Redesigning an antibody Fv against a Pseudomonadota ATP-binding protein

The binder covered a surface of strands and loops drawn largely from the two ends of the target, an ATP-binding protein from Pseudomonadota (possibly a single domain of it). This surface mixed hydrophobic side chains with charged and polar ones.

Target sequence: MNIQIADITLHIDESLDAENRARIETAIRAVDGVVSVHAQTDRPHLMIVGYNPEKTSSAAILEAATAQGIHAELIGL

Starting Fv: VH: QVQLKESGPGLVAPSQSLSITCTVSGLSLTEHGMNWVRQPPGKGLEWLGMILKYGATYYNSTLKSRLSISKDNSKSQIFLKMNSLQTIDDARYYCVRKEKERGVFAYWGQGTLVTVSA VL: QAVVTQESALTTSPGETVTLTCRSSTGAVTDGHYANWVQEKPDHLFTGLIGATSNRGPGVPARFSGSLIGDKAALTITGAQTEDEAIYFCALWYDVEWVFGGGTKLTVL

The predicted pose of the binder on its target:
């Protein structure tokens, strides 16, 4: 397997409840090339997204999140 | 094109507060976050914190209780406040912007020297 | 807070390949640490070289490359030039904060 998986951290400004968090995660996972979405219960404003950079980009992932009507931006990068 | 300029007090008495302003031109603070970094004389770099484009802040955990970062988008200014200064806080203070796509610390101000009088 | 460790000093010669390393006190450096490299020249002239382990900044010469080698982040200068004499800092991302290393003084003789 020669695929290099990139990680990006997404900061979400809103305090999401479980229903809205699940909706945002589903939207991100639907992006072709996303392989994982991870959120820690003790860091509710952060999501860590693993993706195949040959299929998608950090910009596409950010757009998938913000299209759900939330304010988000990439950090760590 | 992008220019960052720090302006600070120069000399601060011990136990007083530091306020530094970063004035930004060539970019919009509604589209870009900003970092604060310091360098004590003759020493290495220390990241202090950052403010994201929507206003969320992250701080160096060893300094968090003494730091506050804020901004005024309409004036293109970012502010650093640090409380309870001591001589260990002597440093040149920089505002720094990361380049979005590559994630490099690409744009540095000239820095402003702050000395805490003993 | 994590401690980021770099060689204090390295010496190389023009045309040689030199590798600077960046070690994390928490274990192996991974892509999730987004290793950055920053060059400092006199008088306080800072240049961002590398972000996210291996992404070369705009206008940064191709002789600079970033990678992970073993458990460390690495900056490799392939064909060092006299103008590369500088102090090089790495920075690692730890979930919510950046931590800089102490810097490596590179001498090119």
């Amino acid at each position: 397997m020669n695929i290099q998986i990139a990680d990006i951290t997404l900061h979400i400004d809103e305090s999401l409840d479980a229903e809205n968090r699940a909706r945002i995660e589903t939207a991100i996972r639907a992006v072709d090339g996303v392989v994982s979405v991870h959120a820690q219960t003790d860091r509710p404003h952060l999501m860590i997204v693993g993706y195949n950079p040959e299929k998608t980009s950090s910009a596409a992932i950010l757009e998938a999140a913000t299209a759900q009507g939330i304010h988000a931006e990439l950090i760590g990068l | 094109q992008v220019q960052l300029k720090e302006s600070g007090p120069g000399l601060v008495a011990p136990s007083q507060s530091l306020s530094i302003t970063c004035t930004v031109s060539g970019l919009s603070l509604t589209e870009h976050g900003m970092n604060w970094v310091r360098q004590p004389p003759g020493k290495g770099l220390e990241w202090l914190g950052m403010i994201l484009k929507y206003g969320a802040t992250y701080y160096n955990s060893t300094l968090k209780s003494r730091l506050s970062i804020s901004k005024d988008n309409s004036k293109s200014q970012i502010f650093l406040k640090m409380n309870s200064l001591q001589t260990i806080d002597d440093a040149r203070y920089y505002c720094v912007r990361k380049e979005k796509e590559r994630g490099v610390f690409a744009y540095w101000g000239q820095g402003t020297l702050v000395t805490v009088s003993a | 807070q994590a401690v980021v460790t770099q060689e204090s000093a390295l010496t190389t010669s023009p045309g040689e390949t030199v590798t600077l390393t960046c070690r994390s006190s928490t274990g192996a450096v991974t892509d999730g640490h987004y290793a950055n490299w920053v060059q400092e020249k006199p008088d306080h002239l800072f240049t961002g070289l590398i972000g996210a382990t291996s992404n070369r900044g705009p206008g940064v010469p191709a002789r600079f490359s970033g990678s992970l080698i073993g458990d460390k982040a690495a900056l490799t200068i392939t064909g060092a030039q006299t103008e590369d004499e500088a102090i090089y800092f790495c920075a690692l991302w730890y979930d919510v904060e950046w931590v800089f290393g102490g810097g490596t003084k590179l001498t090119v003789l």

All structures were computed, and every change in binding reflects a model's assessment of the interface rather than a measurement. Binder residues carry HC (heavy chain) or LC (light chain) and are numbered sequentially along each chain; residues without a prefix belong to the target. Each mutant was built on, and compared with, the best design so far, called the working design.

1. LC D31V changed a CDR-L1 aspartate that only grazed I5. The mutant was predicted to bind far more tightly than the starting Fv and became the working design. The valine rested against D7, while LC Y34 traded hydrogen bonds to the D7 and I8 backbone for one to T9. Removing a negative charge near the acidic D7 probably helped, as may the added nonpolar surface.

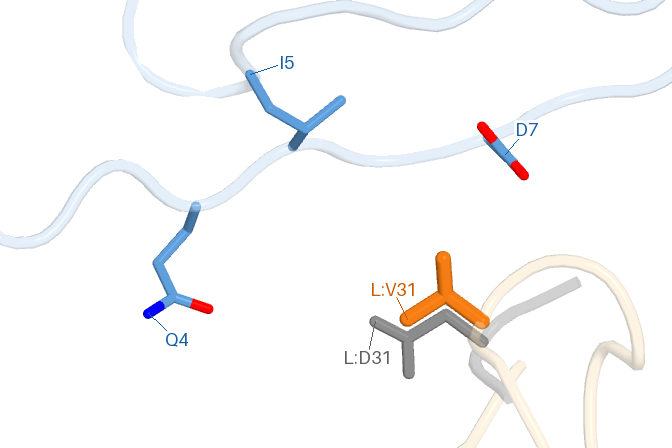
LC D31V near target Q4, I5 and D7, with the old side chain gray, the new one orange and target residues blue. Throughout, dashed lines are the polar contacts of just the one model drawn; the text follows the consensus of the predictions, so the two can differ.

2. HC K53R and HC A56S came together in CDR-H2. The lysine had lain against E73, with a backbone hydrogen bond to it, and the alanine against H11. For predicted binding, the pair was very harmful. The arginine kept the lysine's contacts and the serine added hydrogen bonds to H11 and D13, although LC V96 lost touch with R43. This mutant alone could not show which substitution was responsible.

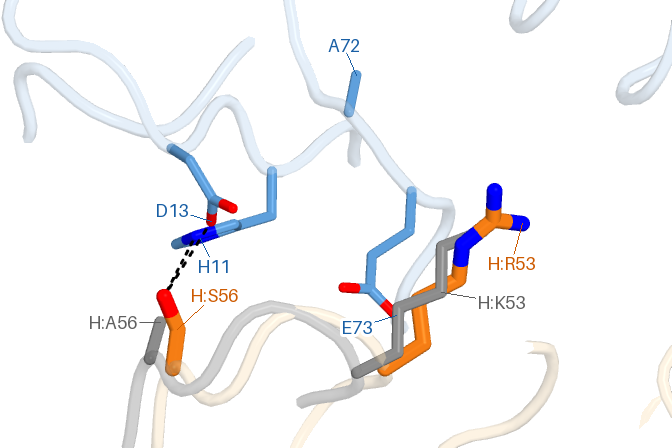
HC K53R and HC A56S with target H11, D13, A72 and E73.

3. HC K53R was next made alone, replacing the same lysine beside E73. The substitution sharply reduced predicted affinity, so it could account for the previous loss without the serine. Charge and contacts were both preserved, leaving the result unexplained.

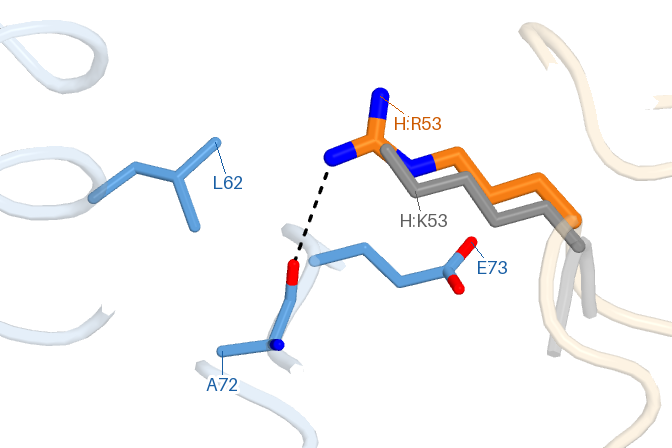
HC K53R with target L62, A72 and E73.

4. HC A56Y put an aromatic ring in place of the alanine touching H11. With it installed, the Fv was predicted to be an inferior binder. The tyrosine reached both H11 and H45, so extra contact was not enough; the rigid ring may have fitted awkwardly beside these histidines.

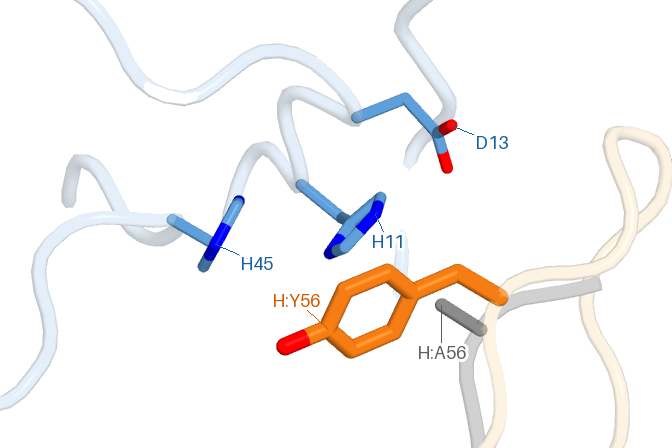
HC A56Y with target H11, D13 and H45.

5. LC W93V and LC D95E altered CDR-L3, where the tryptophan had leaned on I75 and the aspartate was then hydrogen-bonded to Q40. With both, the Fv was expected to bind more tightly, and it became the working design. The valine only brushed I75 and G76, while the longer glutamate formed a salt bridge with R43 and lay against I48. The Fv also shifted, bringing HC Y58 onto L46, giving HC K98 a hydrogen bond to the G76 backbone and moving LC V31 off D7. Less bulk and longer reach may have allowed a better seating, but neither substitution could be credited separately.

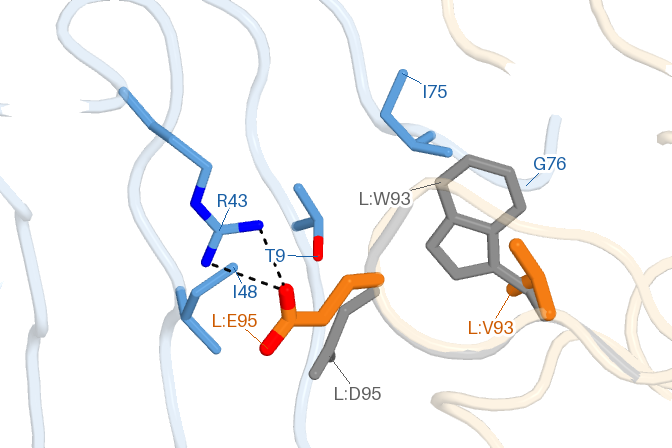
LC W93V and LC D95E with target T9, R43, I48, I75 and G76, the old binder laid onto the new pose.

6. HC Y54E replaced a CDR-H2 tyrosine resting on D13, and LC G32T a CDR-L1 glycine that skimmed A6, D7 and I8. The modelled complex was much less tightly bound than that of the working design. The glutamate hydrogen-bonded to H11 but sat close to the like charges of D13 and E73. The threonine met D7, I8 and Y51, while LC T30 and LC V31 lost their contacts with A6 and P53. Charge repulsion, a displaced CDR-L1 or both could have been responsible.

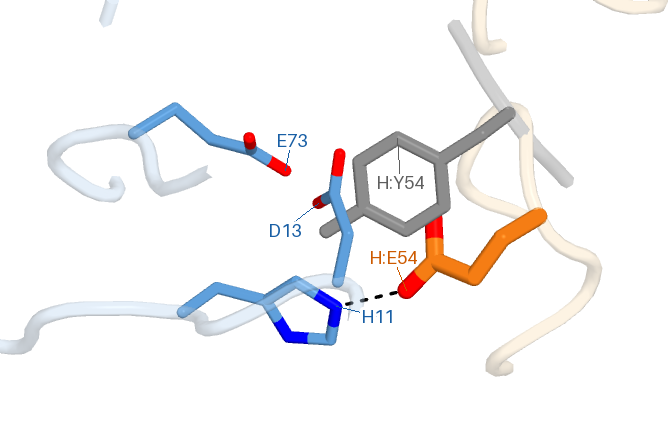
HC Y54E with target H11, D13 and E73.

7. LC Y34G removed a CDR-L1 tyrosine that nestled against I8, G76 and L77 and hydrogen-bonded to S58. The change was highly detrimental to predicted binding. Glycine made no lasting contact, and the loop also let go of A6 and P53. The ring had probably both covered a hydrophobic patch and steadied its neighbours.

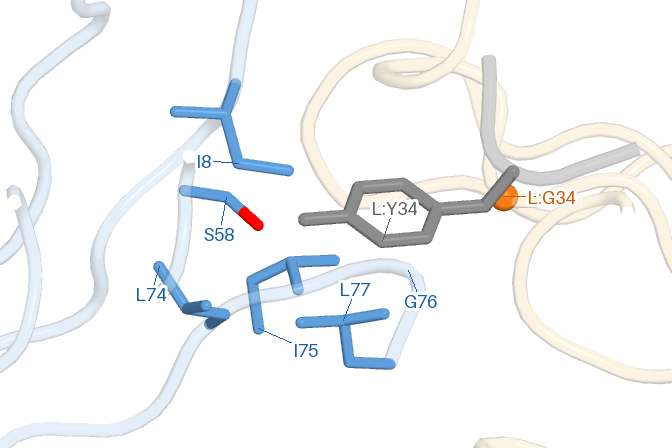
LC Y34G with target I8, S58 and L74 through L77.

8. LC Y34M exchanged the same tyrosine for a flexible hydrophobic side chain. The substitution reduced predicted affinity, though less than glycine had. Methionine still touched I8, G76 and L77, but the hydrogen bond to S58 was gone, as was that from HC K98 to G76. Hydrophobic bulk apparently supplied only part of what tyrosine offered.

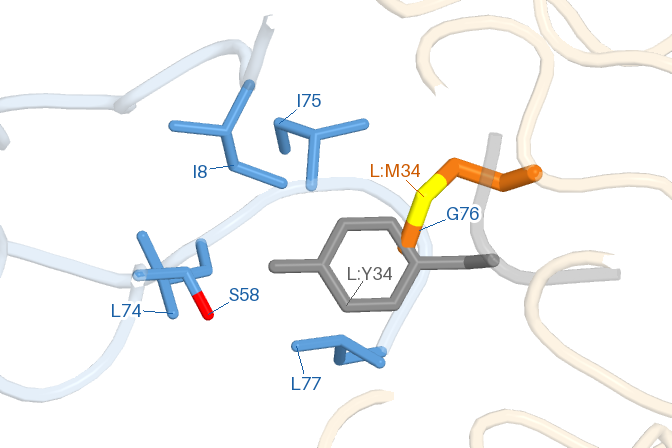
LC Y34M with target I8, S58 and L74 through L77.

9. HC A56L enlarged the alanine that now made only glancing contact with H11. The Fv was predicted to be a roughly equivalent binder, and the working design was retained. Leucine touched H11 and H45, as tyrosine had in the earlier pose. Covering these histidines from this position seemed to bring no net benefit.

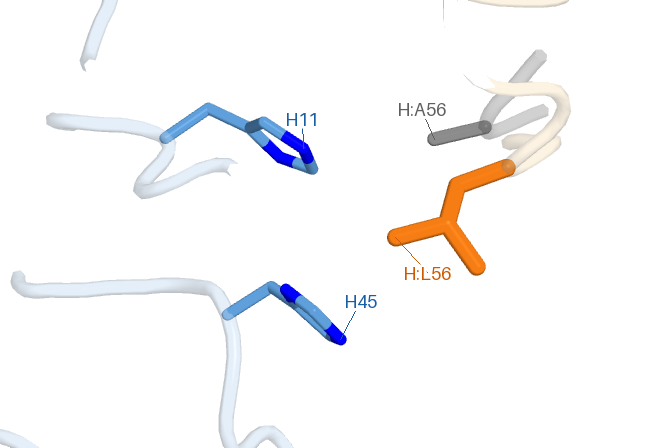
HC A56L with target H11 and H45.

10. LC V31N replaced the valine that, since the shift, had rested on P53. With asparagine there, the Fv was expected to bind less tightly. The new residue found no stable partner, LC T30 left A6, and LC Y34 lost its bond to S58. Since valine had outperformed both aspartate and neutral asparagine, its nonpolar character probably mattered beyond the removal of charge.

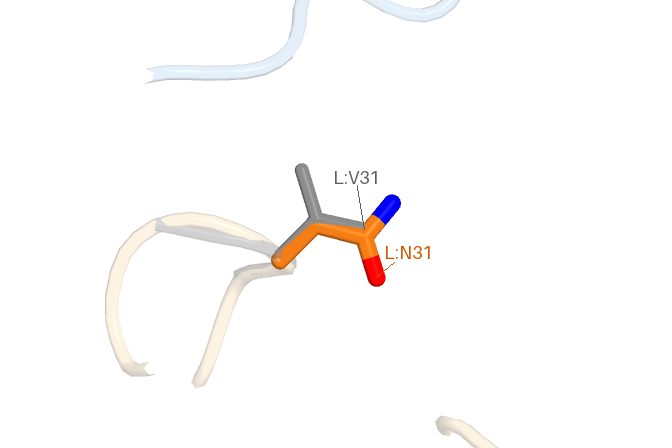
LC V31N, with the old binder laid onto the new pose and no target residue near enough to be drawn.

11. HC K98R and HC G103L both lay in CDR-H3. The lysine had hydrogen-bonded to the G76 backbone and touched L77, while the glycine was only just within reach of those residues. The mutant complex was predicted to be far weaker than that of the working design. Both new side chains contacted L77, but the hydrogen bond disappeared. That loss, or crowding at the target's C-terminus, may have done the damage; the substitutions were not tested apart.

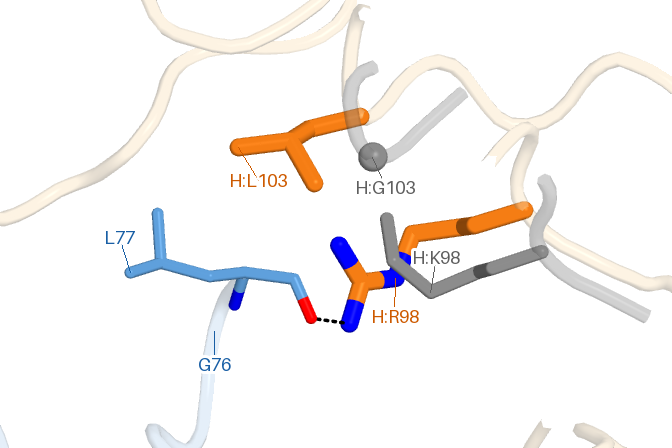
HC K98R and HC G103L with target G76 and L77.

12. HC Y58F took the hydroxyl from a CDR-H2 tyrosine that lay against H11 and L46 and hydrogen-bonded to H11. For predicted binding, this was essentially inconsequential, and the tyrosine stayed. Phenylalanine touched both residues without the hydrogen bond, suggesting that the bond added little.

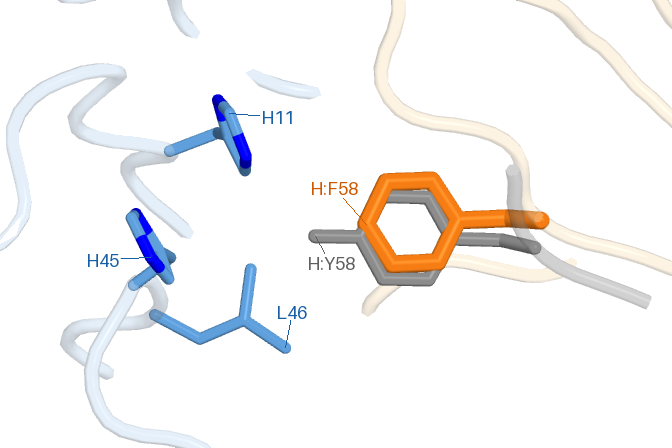
HC Y58F with target H11, H45 and L46.

13. HC L52R replaced a CDR-H2 leucine in contact with H11, E73 and I75. The substitution enhanced predicted affinity and entered the working design. Arginine gave up I75 but stayed against H11 and formed a salt bridge with E73. Pairing that carboxylate with a positive charge probably outweighed the lost hydrophobic contact.

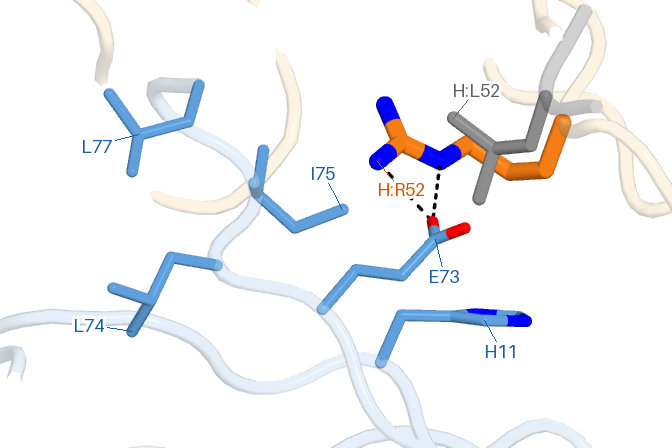
HC L52R with target H11, E73, L74, I75 and L77.

14. LC T30K lengthened and charged a CDR-L1 threonine that sat against A6. With lysine installed, the Fv was predicted to be a much poorer binder. The new residue hydrogen-bonded to the I5 backbone, but the A6 contact vanished and LC V31 left P53. A compact side chain may have been needed to keep this loop seated.

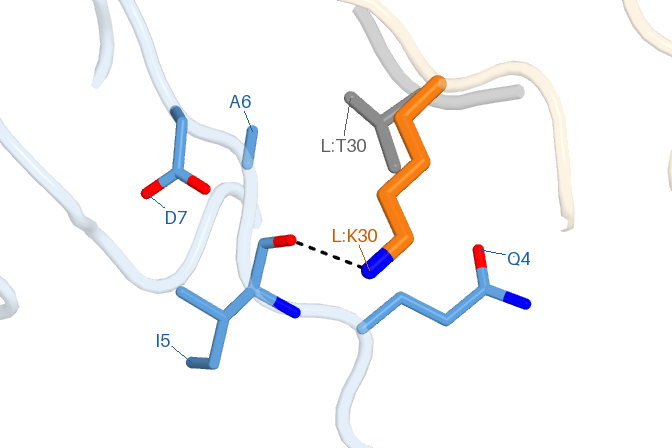
LC T30K with target Q4, I5, A6 and D7.

15. LC Y34P put proline in place of the tyrosine touching I8, S58, G76 and L77. This mutant was expected to bind far less tightly. It could not be placed reliably on the target, so its contacts were unknown. Proline lacks tyrosine's reach and may also have distorted the backbone.

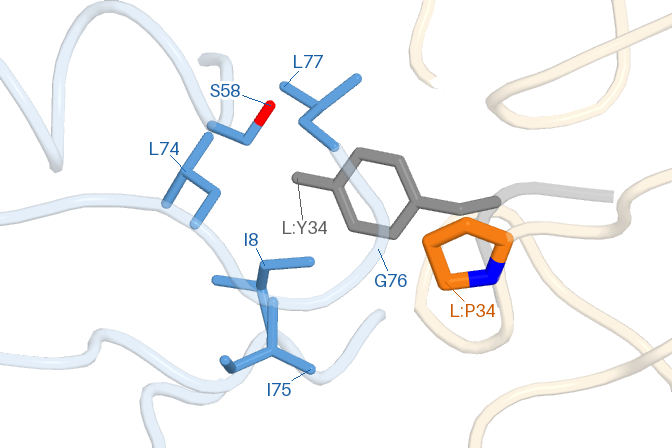
LC Y34P with target I8, S58 and L74 through L77.

16. HC Y54F removed the hydroxyl from the tyrosine on D13, while LC V96D replaced a CDR-L3 valine touching L46 and I75. The predicted binding was much weaker than the working design's, and again no trustworthy pose emerged. A carboxylate against hydrophobic side chains was a plausible cause, but a cost from the phenylalanine could not be excluded.

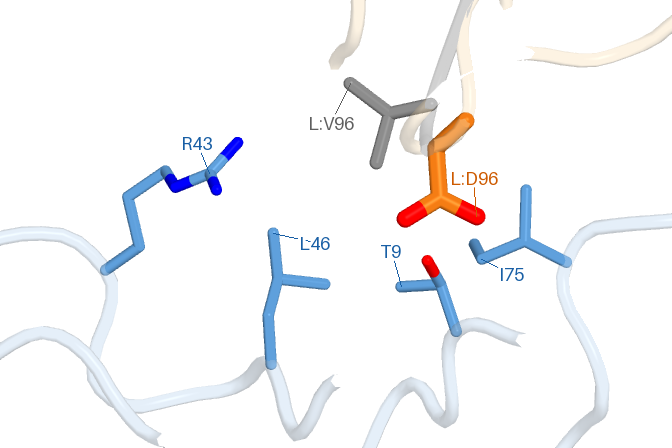
LC V96D with target T9, R43, L46 and I75, the mutant laid onto the earlier design's pose.

17. LC Y34E introduced an acid in place of the tyrosine that spanned I8, S58, G76 and L77. The effect on predicted binding was severely harmful. Glutamate touched G76 and hydrogen-bonded to its backbone but abandoned the other partners. A charged group was probably a poor match for the hydrophobic I8 and L77.

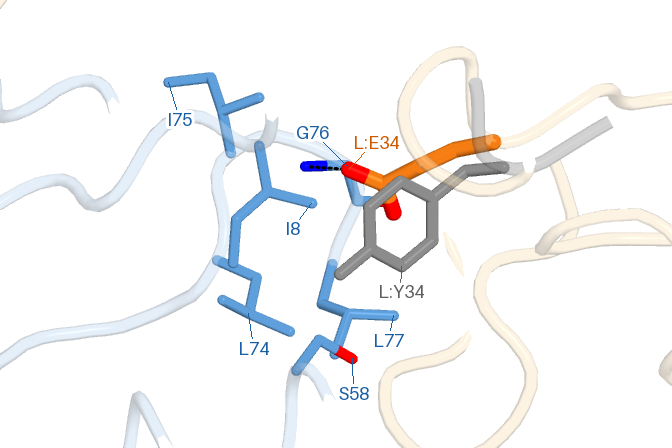
LC Y34E with target I8, S58 and L74 through L77.

The best design overall was mutant 13, carrying LC D31V, LC W93V, LC D95E and HC L52R. Its interface was modelled with confidence, and it was predicted to bind far more tightly than the starting Fv.

Final Fv: VH: QVQLKESGPGLVAPSQSLSITCTVSGLSLTEHGMNWVRQPPGKGLEWLGMIRKYGATYYNSTLKSRLSISKDNSKSQIFLKMNSLQTIDDARYYCVRKEKERGVFAYWGQGTLVTVSA VL: QAVVTQESALTTSPGETVTLTCRSSTGAVTVGHYANWVQEKPDHLFTGLIGATSNRGPGVPARFSGSLIGDKAALTITGAQTEDEAIYFCALVYEVEWVFGGGTKLTVL

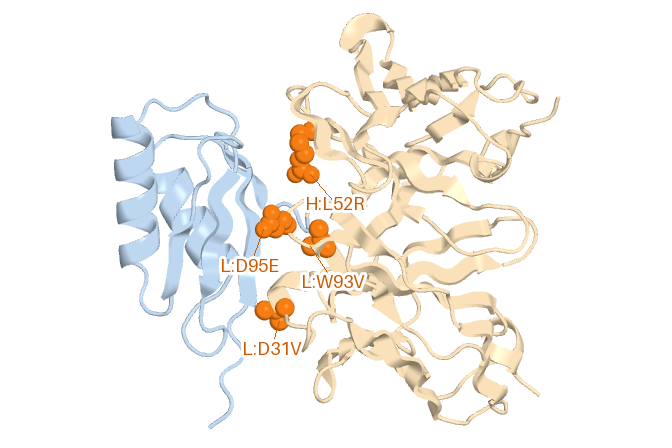
The final complex, with the target pale blue, the binder pale orange and side chains that differ from the start as orange spheres.

The predictions favored a binder that covered the target's hydrophobic patches and met its charges with opposite ones. In CDR-L1, that meant tyrosine at LC 34 against I8, G76, L77 and S58, with compact threonine at LC 30 and nonpolar valine at LC 31 facing A6 and P53. Arginine at HC 52 suited E73, and glutamate at LC 95 paired with R43, though it was tested only alongside the smaller valine at LC 93. Either tyrosine or phenylalanine served at HC 58, over H11 and L46.

The predictions argued against replacing LC Y34, placing lysine at LC 30 or a polar residue at LC 31, and introducing arginine at HC 53 or tyrosine at HC 56. Paired substitutions gave more tentative support for keeping lysine at HC 98 and glycine at HC 103 and LC 32, and for avoiding acids at HC 54, near D13 and E73, or at LC 96, against L46 and I75.